Client: The target is phosphocarrier protein HPr from Planctomycetia.

Target sequence: MNSTSPERPDHLEHTVRVINPQGLHARPADLLVRCADEYESVIHLQKGSETVDCRSILSLLTLGATEGTDLRVTVQGADAVEAMAAICELFERGFHELESPTQSSITDATIAGDGH

Starting binder sequence: SPNVSPEELEILEIAKNKSAVYLEGFKREYRQLVEEQGPESEASKAMKAKLELGEKILEALKIQVARARQ

Backbone model:
Amino acid sequence: MNSTSPERPDHLEHTVRVINPQGLHARPADLLVRCADEYESVIHLQKGSETVDCRSILSLLTLGATEGTDLRVTVQGADAVEAMAAICELFERGFHELESPTQSSITDATIAGDGH
Amino acid sequence: SPNVSPEELEILEIAKNKSAVYLEGFKREYRQLVEEQGPESEASKAMKAKLELGEKILEALKIQVARARQ
């Protein structure tokens, strides 16, 4: 830890936002579970005081995370960096449920970006 | 929706079935809390609220599956 070489972090926390219009319904919850299963790290999502395991689809659904909700992602494990990156990308892409208001992807939801 | 893909229907079915399994676990945990601490303890009340919410989620999933099969 105090050596001259940096060590890989095995505990990470980051805030993400739900930006897809339908929120954390069955399809995004399934994507999160499948993503979490690819890694050894333990992944939790927190909304306010409620924390749920990303591998429990019922718990994800009970979180009630609608569009605009901020969630705290906590990742703990040897592959925490890779796991956090994968989870954050799902949120950043709106679980592939976004539509562009002006382009060929008009059929997607209109909301995009992190600032939502 | 009548345009639900086979993959979407499969995801809904899995979510419904897994949620039903987790809900039985919630019921078991609730019964244990009531036996140990009584129904009016804070832990029992919190677990009951969680159980009731889980029941609503499962019912919504059942409706979504039924609509997707049409």

Consultant: All structures and outcomes here are computed predictions, not experimental measurements.

Client: What does L12->V do in the binder's first helix?

Consultant: Predicted binding is essentially unchanged. Neither leucine nor the smaller valine gives the binder a reliable placement on the target, so the starting design remains the parent sequence.

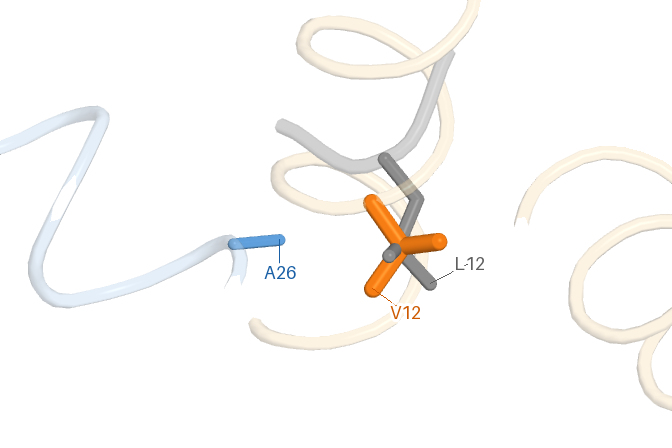
L12->V beside target A26, with the old side chain gray, the new one orange and target residues blue. These views use one predicted model apiece and draw its polar contacts as dashes; only those that persist from model to model count as bonds in the text.

Client: And L12->F/L61->E, one mutation in each binder helix?

Consultant: The calculation disfavors it. The variant adds an aromatic ring and a negative charge, but neither it nor the parent docks convincingly, so contacts cannot explain the decline.

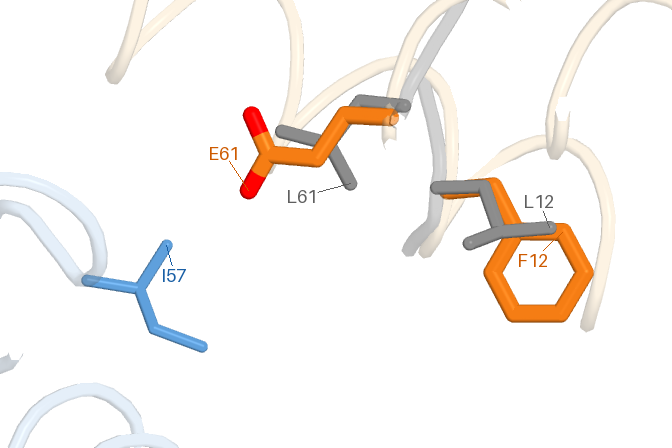
L12->F/L61->E with target I57, the old binder overlaid on the new pose.

Client: What about I14->T/A60->S, again one in each helix?

Consultant: Predicted binding is greatly improved, and this becomes the parent sequence. The binder now has a defined position, where its T14 grazes target D30 and its S60 makes no lasting contact. A small polar threonine may suit that acidic neighbor better than isoleucine, but such light contact explains little, and neither mutation can be credited alone.

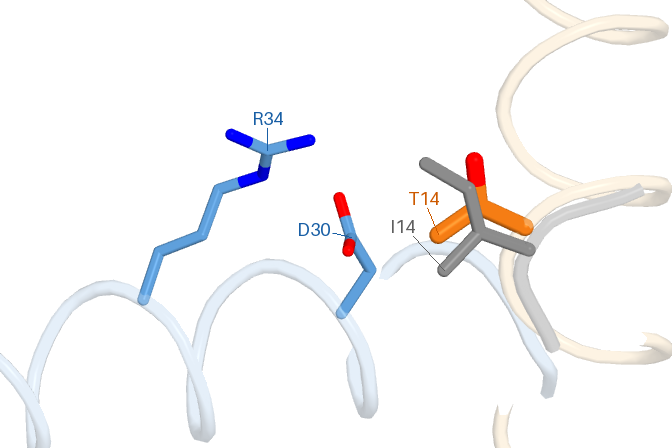
I14->T with target D30 and R34.

Client: How does K18->V/G54->K fare on that background?

Consultant: It is strongly disfavored. In the parent, binder K18 on the first helix rests against target I57, while binder G54 on the second skims target L58 and T62. The variant has no dependable placement. Shortening one side chain may remove support, or replacing glycine may crowd the interface.

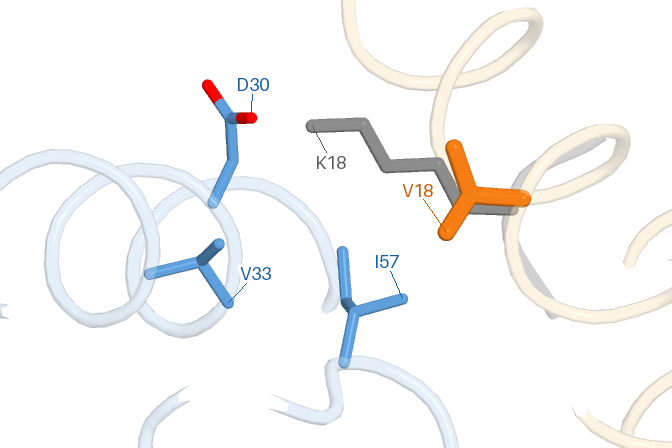
K18->V overlaid on the earlier pose, with target D30, V33 and I57.

Client: What happens with Y22->Q in the first helix?

Consultant: The calculation strongly favors it. The binder's tyrosine hydrogen-bonds to the backbone of target R55 and lies against target S56 and L58. Glutamine keeps that packing and exchanges the R55 bond for hydrogen bonds to target S56 and the backbone of target I57 and L58. Its slimmer amide, both donor and acceptor, probably fits better where this target loop enters a helix. Q22 joins T14 and S60 in the parent sequence.

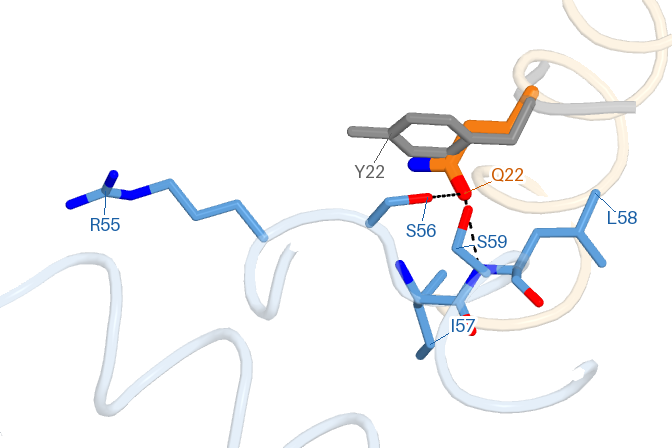
Y22->Q with target R55 through S59, the old binder overlaid on the new pose.

Client: And A15->M, earlier in that helix?

Consultant: Predicted binding is sharply reduced. Binder A15 lightly touches target A26 and I57, whereas the methionine variant finds no reliable fit. A light contact need not mean there is room for a longer side chain.

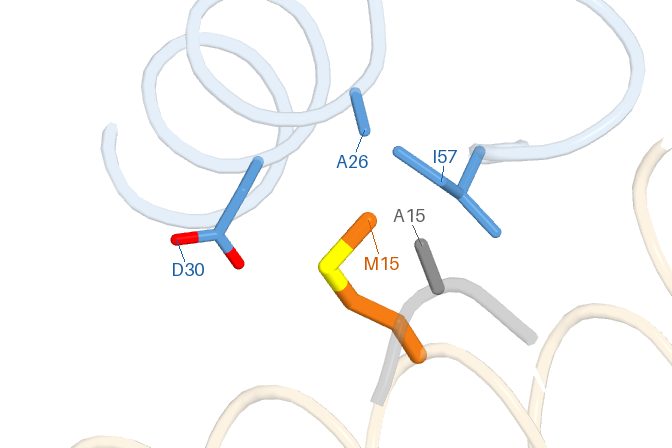
A15->M with target A26, D30 and I57.

Client: What does K50->N do in the second helix?

Consultant: It is heavily disfavored. Binder K50 brushes target E50, S59 and T62, and with asparagine the docking becomes uncertain. Lysine's reach and positive charge near the glutamate may matter more than those faint contacts suggest.

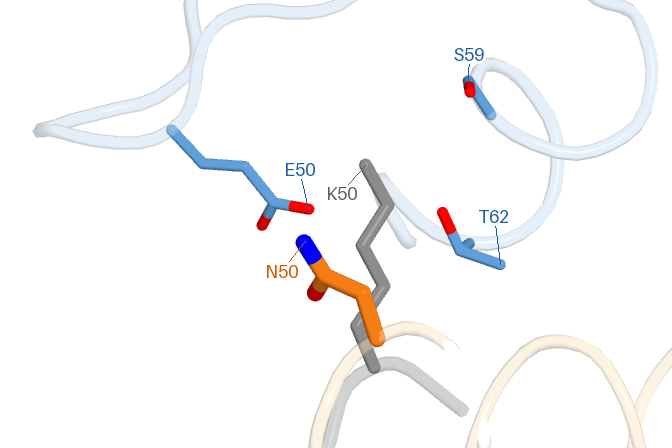
K50->N with target E50, S59 and T62.

Client: How about I11->M/I57->F, spanning both binder helices?

Consultant: Predicted binding falls steeply. Binder I11 sits against target R27 and D30, and binder I57 against target L58, L61 and T62. The variant loses a clear placement. Both replacements are hydrophobic, so shape probably matters, though either could be responsible.

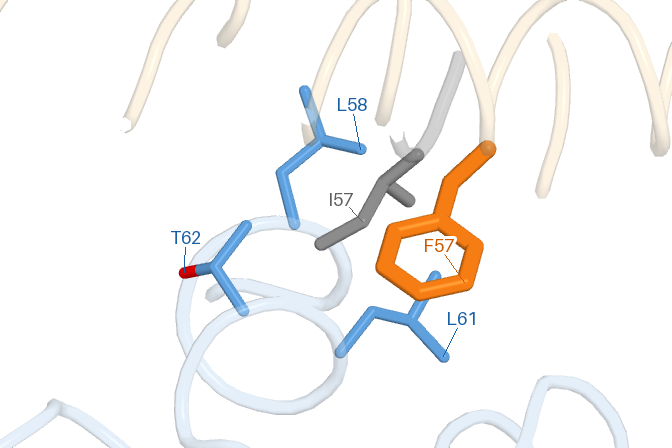
Binder I57->F with target L58, L61 and T62.

Client: And L53->F in the second helix?

Consultant: Predicted binding is reduced. Both side chains press against target T62, so the contacts leave the preference for leucine unexplained.

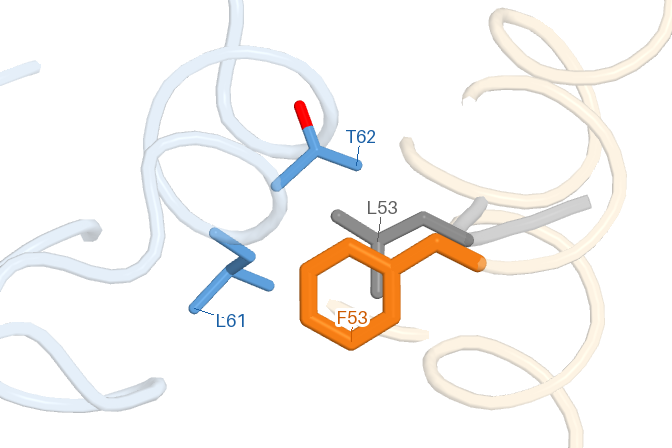
L53->F with target L61 and T62.

Client: What comes of F26->L/K50->Q?

Consultant: The calculation strongly disfavors the pair. Binder F26, on the first helix, covers target L58 and T62, but leucine holds no steady contact. Glutamine loses the light contacts of binder K50, and binder K18 also stops packing against target I57. The effect seems to spread along the interface, with neither mutation isolated as the cause.

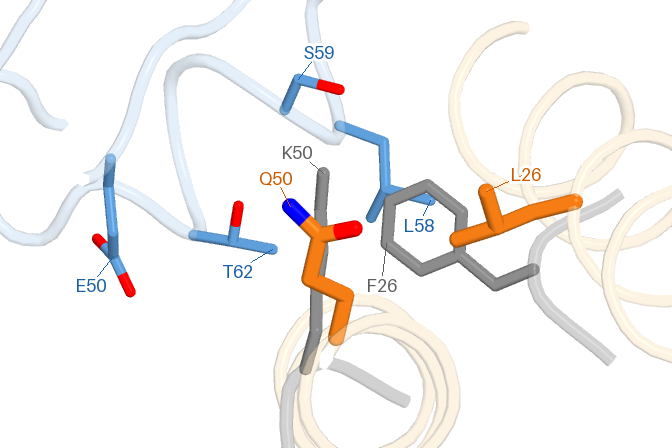
F26->L/K50->Q with target E50, L58, S59 and T62.

Client: And A15->S/K18->M, both in the first helix?

Consultant: Predicted binding is much reduced. Serine keeps alanine's light contacts and also grazes target D30, while methionine lies against target I57 as lysine does. These similar contacts hardly explain the drop, though added polarity at binder position 15 or lost charge at 18 could contribute.

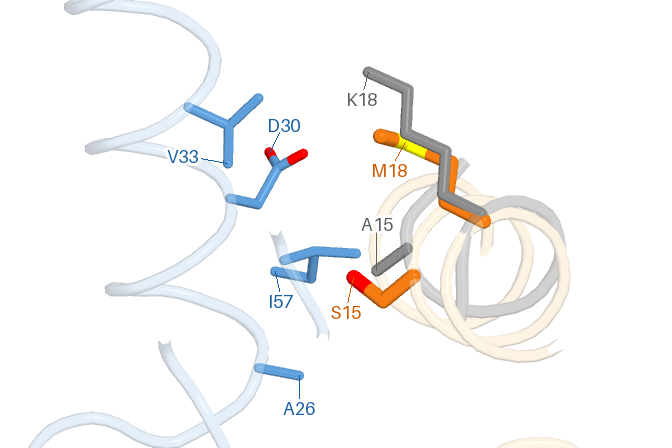
A15->S/K18->M with target A26, D30, V33 and I57.

Client: What about F26->P/L53->M?

Consultant: This variant is disfavored. Proline gives up the ring's contacts with target L58 and T62 and may strain the helix, while methionine still meets target T62. Binder A15 now packs against target I57, and binder L61 against target L61, but these gains apparently do not compensate.

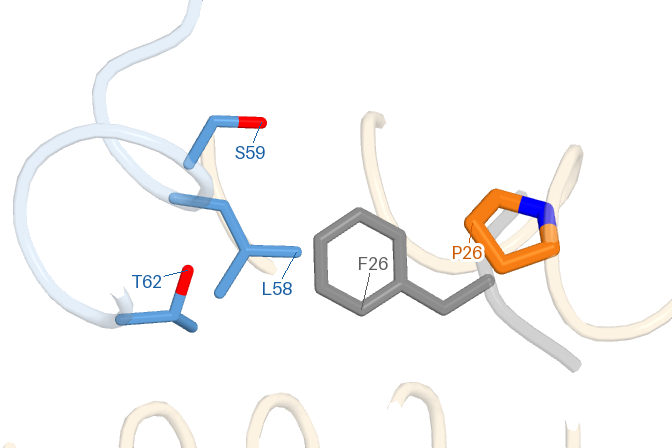
F26->P with target L58, S59 and T62.

Client: How does I11->F/K50->D compare with the parent?

Consultant: There is a large reduction in predicted binding, and no trustworthy pose remains. Phenylalanine may be too bulky where binder I11 meets target R27 and D30, and aspartate may repel target E50. Their shares cannot be separated.

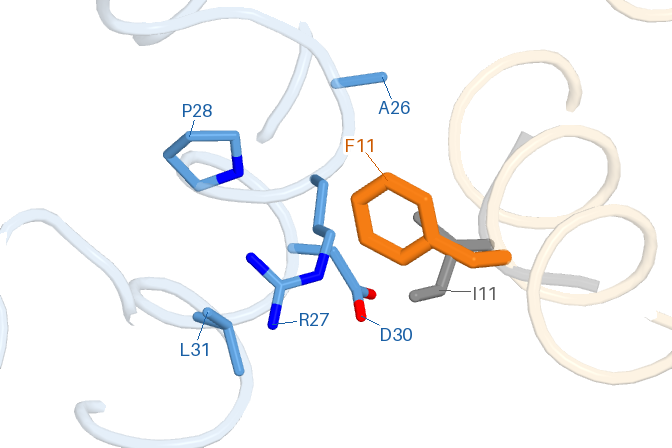
I11->F overlaid on the earlier pose, with target A26, R27, P28, D30 and L31.

Client: And A15->Y alone?

Consultant: It is strongly disfavored. Alanine's slight contact with target A26 and I57 gives way to uncertain docking. As with methionine, the likely problem is too little space.

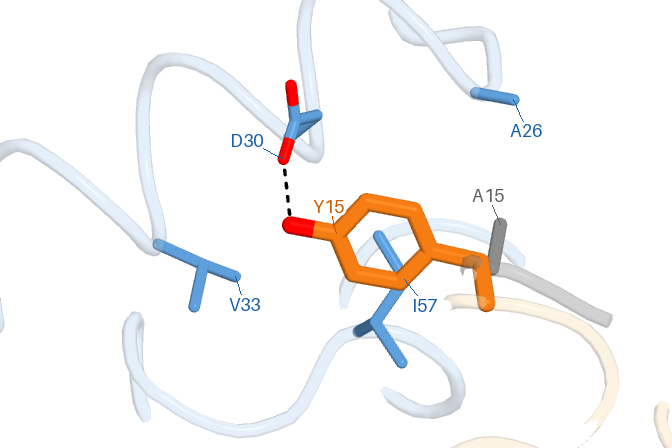
A15->Y with target A26, D30, V33 and I57.

Client: What does Q22->R do?

Consultant: Predicted binding drops sharply. Glutamine hydrogen-bonds along target S56, I57 and L58, whereas arginine leaves the binder without a settled position. It is longer, charged and unable to accept hydrogen bonds through its side chain, so it probably cannot reproduce that arrangement.

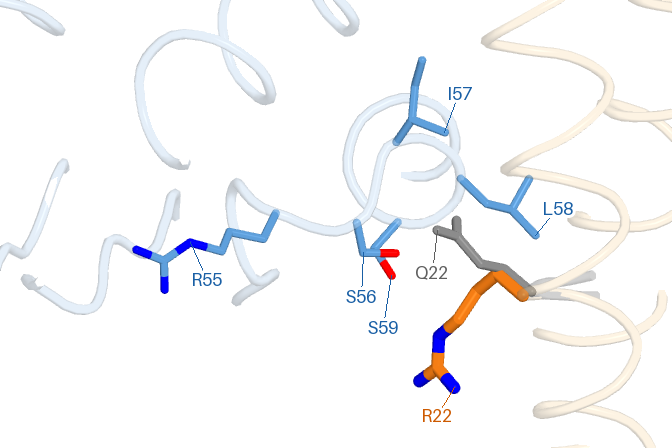
Q22->R with target R55 through S59.

Client: And S19->E, a helical turn earlier?

Consultant: The calculation heavily disfavors it. Binder S19 nestles against target L58, and the variant no longer docks reliably. A larger, charged side chain is plausibly hard to bury against that leucine.

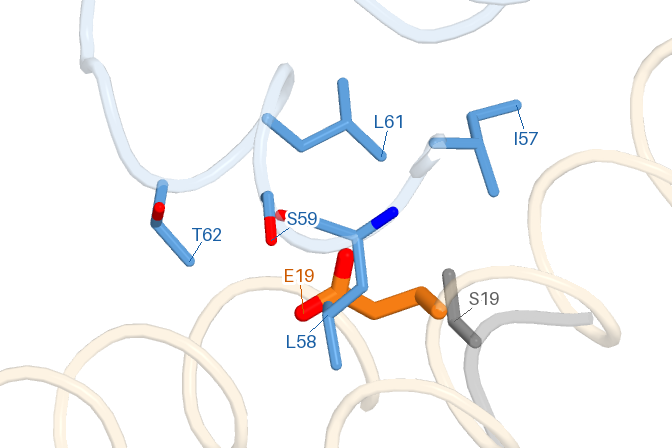
S19->E overlaid on the earlier pose, with target I57, L58, S59, L61 and T62.

Client: What happens with K18->M/F26->V?

Consultant: Predicted binding is greatly reduced. Methionine only skims target I57, and valine loses phenylalanine's hold on target L58 and T62. Every replacement of binder F26 loses this packing, suggesting that the ring's reach matters, although each comes with a second mutation.

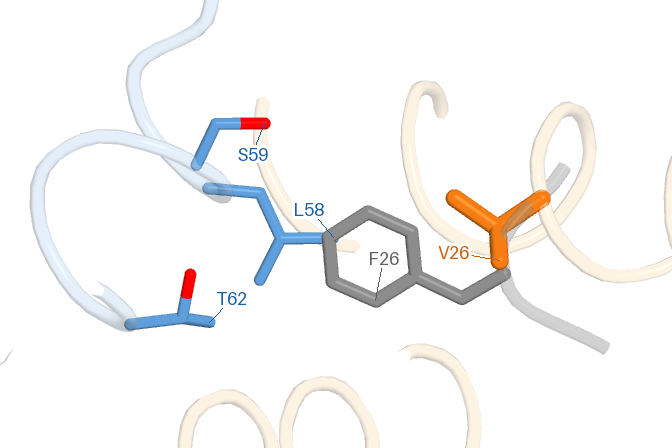
F26->V with target L58, S59 and T62.

Client: And K18->W?

Consultant: Predicted binding is about the same, so the parent sequence stays. Tryptophan touches target I57 more lightly than lysine does, which suggests that neither close packing nor positive charge is essential at binder position 18.

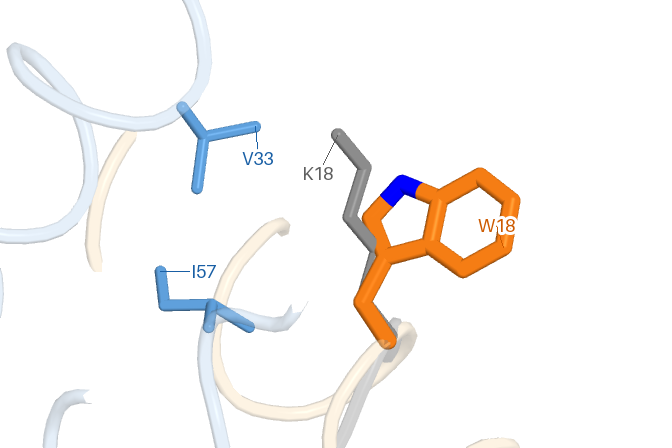
K18->W with target V33 and I57.

Client: Which design is best overall, and what does this target want from a binder?

Consultant: The best carries I14->T/Y22->Q/A60->S, with a confidently modelled interface and predicted binding greatly improved over the start.

Final binder sequence: SPNVSPEELEILETAKNKSAVQLEGFKREYRQLVEEQGPESEASKAMKAKLELGEKILESLKIQVARARQ

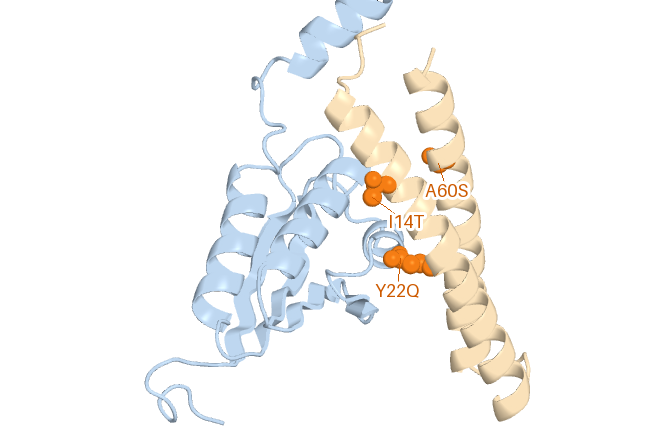
The final complex, with the target pale blue, the binder pale orange and the side chains from I14->T/Y22->Q/A60->S as orange spheres.

Consultant: The predictions favor a glutamine at binder position 22, hydrogen-bonding to target S56 and the backbone of target I57 and L58, surrounded by mostly hydrophobic packing. Binder S19, L23, F26 and I57 gather around target L58, while binder F26, L53 and I57 cover target T62. Binder I11 extends the interface to target R27 and D30, and binder K18 meets target I57.

On the binder, they favor small residues at 15 and 19, leucine over phenylalanine at 53, and lysine at 50, with lysine or tryptophan accepted at 18. Support for T14 with S60, the ring at 26 and the isoleucines at 11 and 57 comes only from paired mutations. They disfavor bulk at 15, glutamate at 19, arginine at 22, and variants that give up F26 or K50.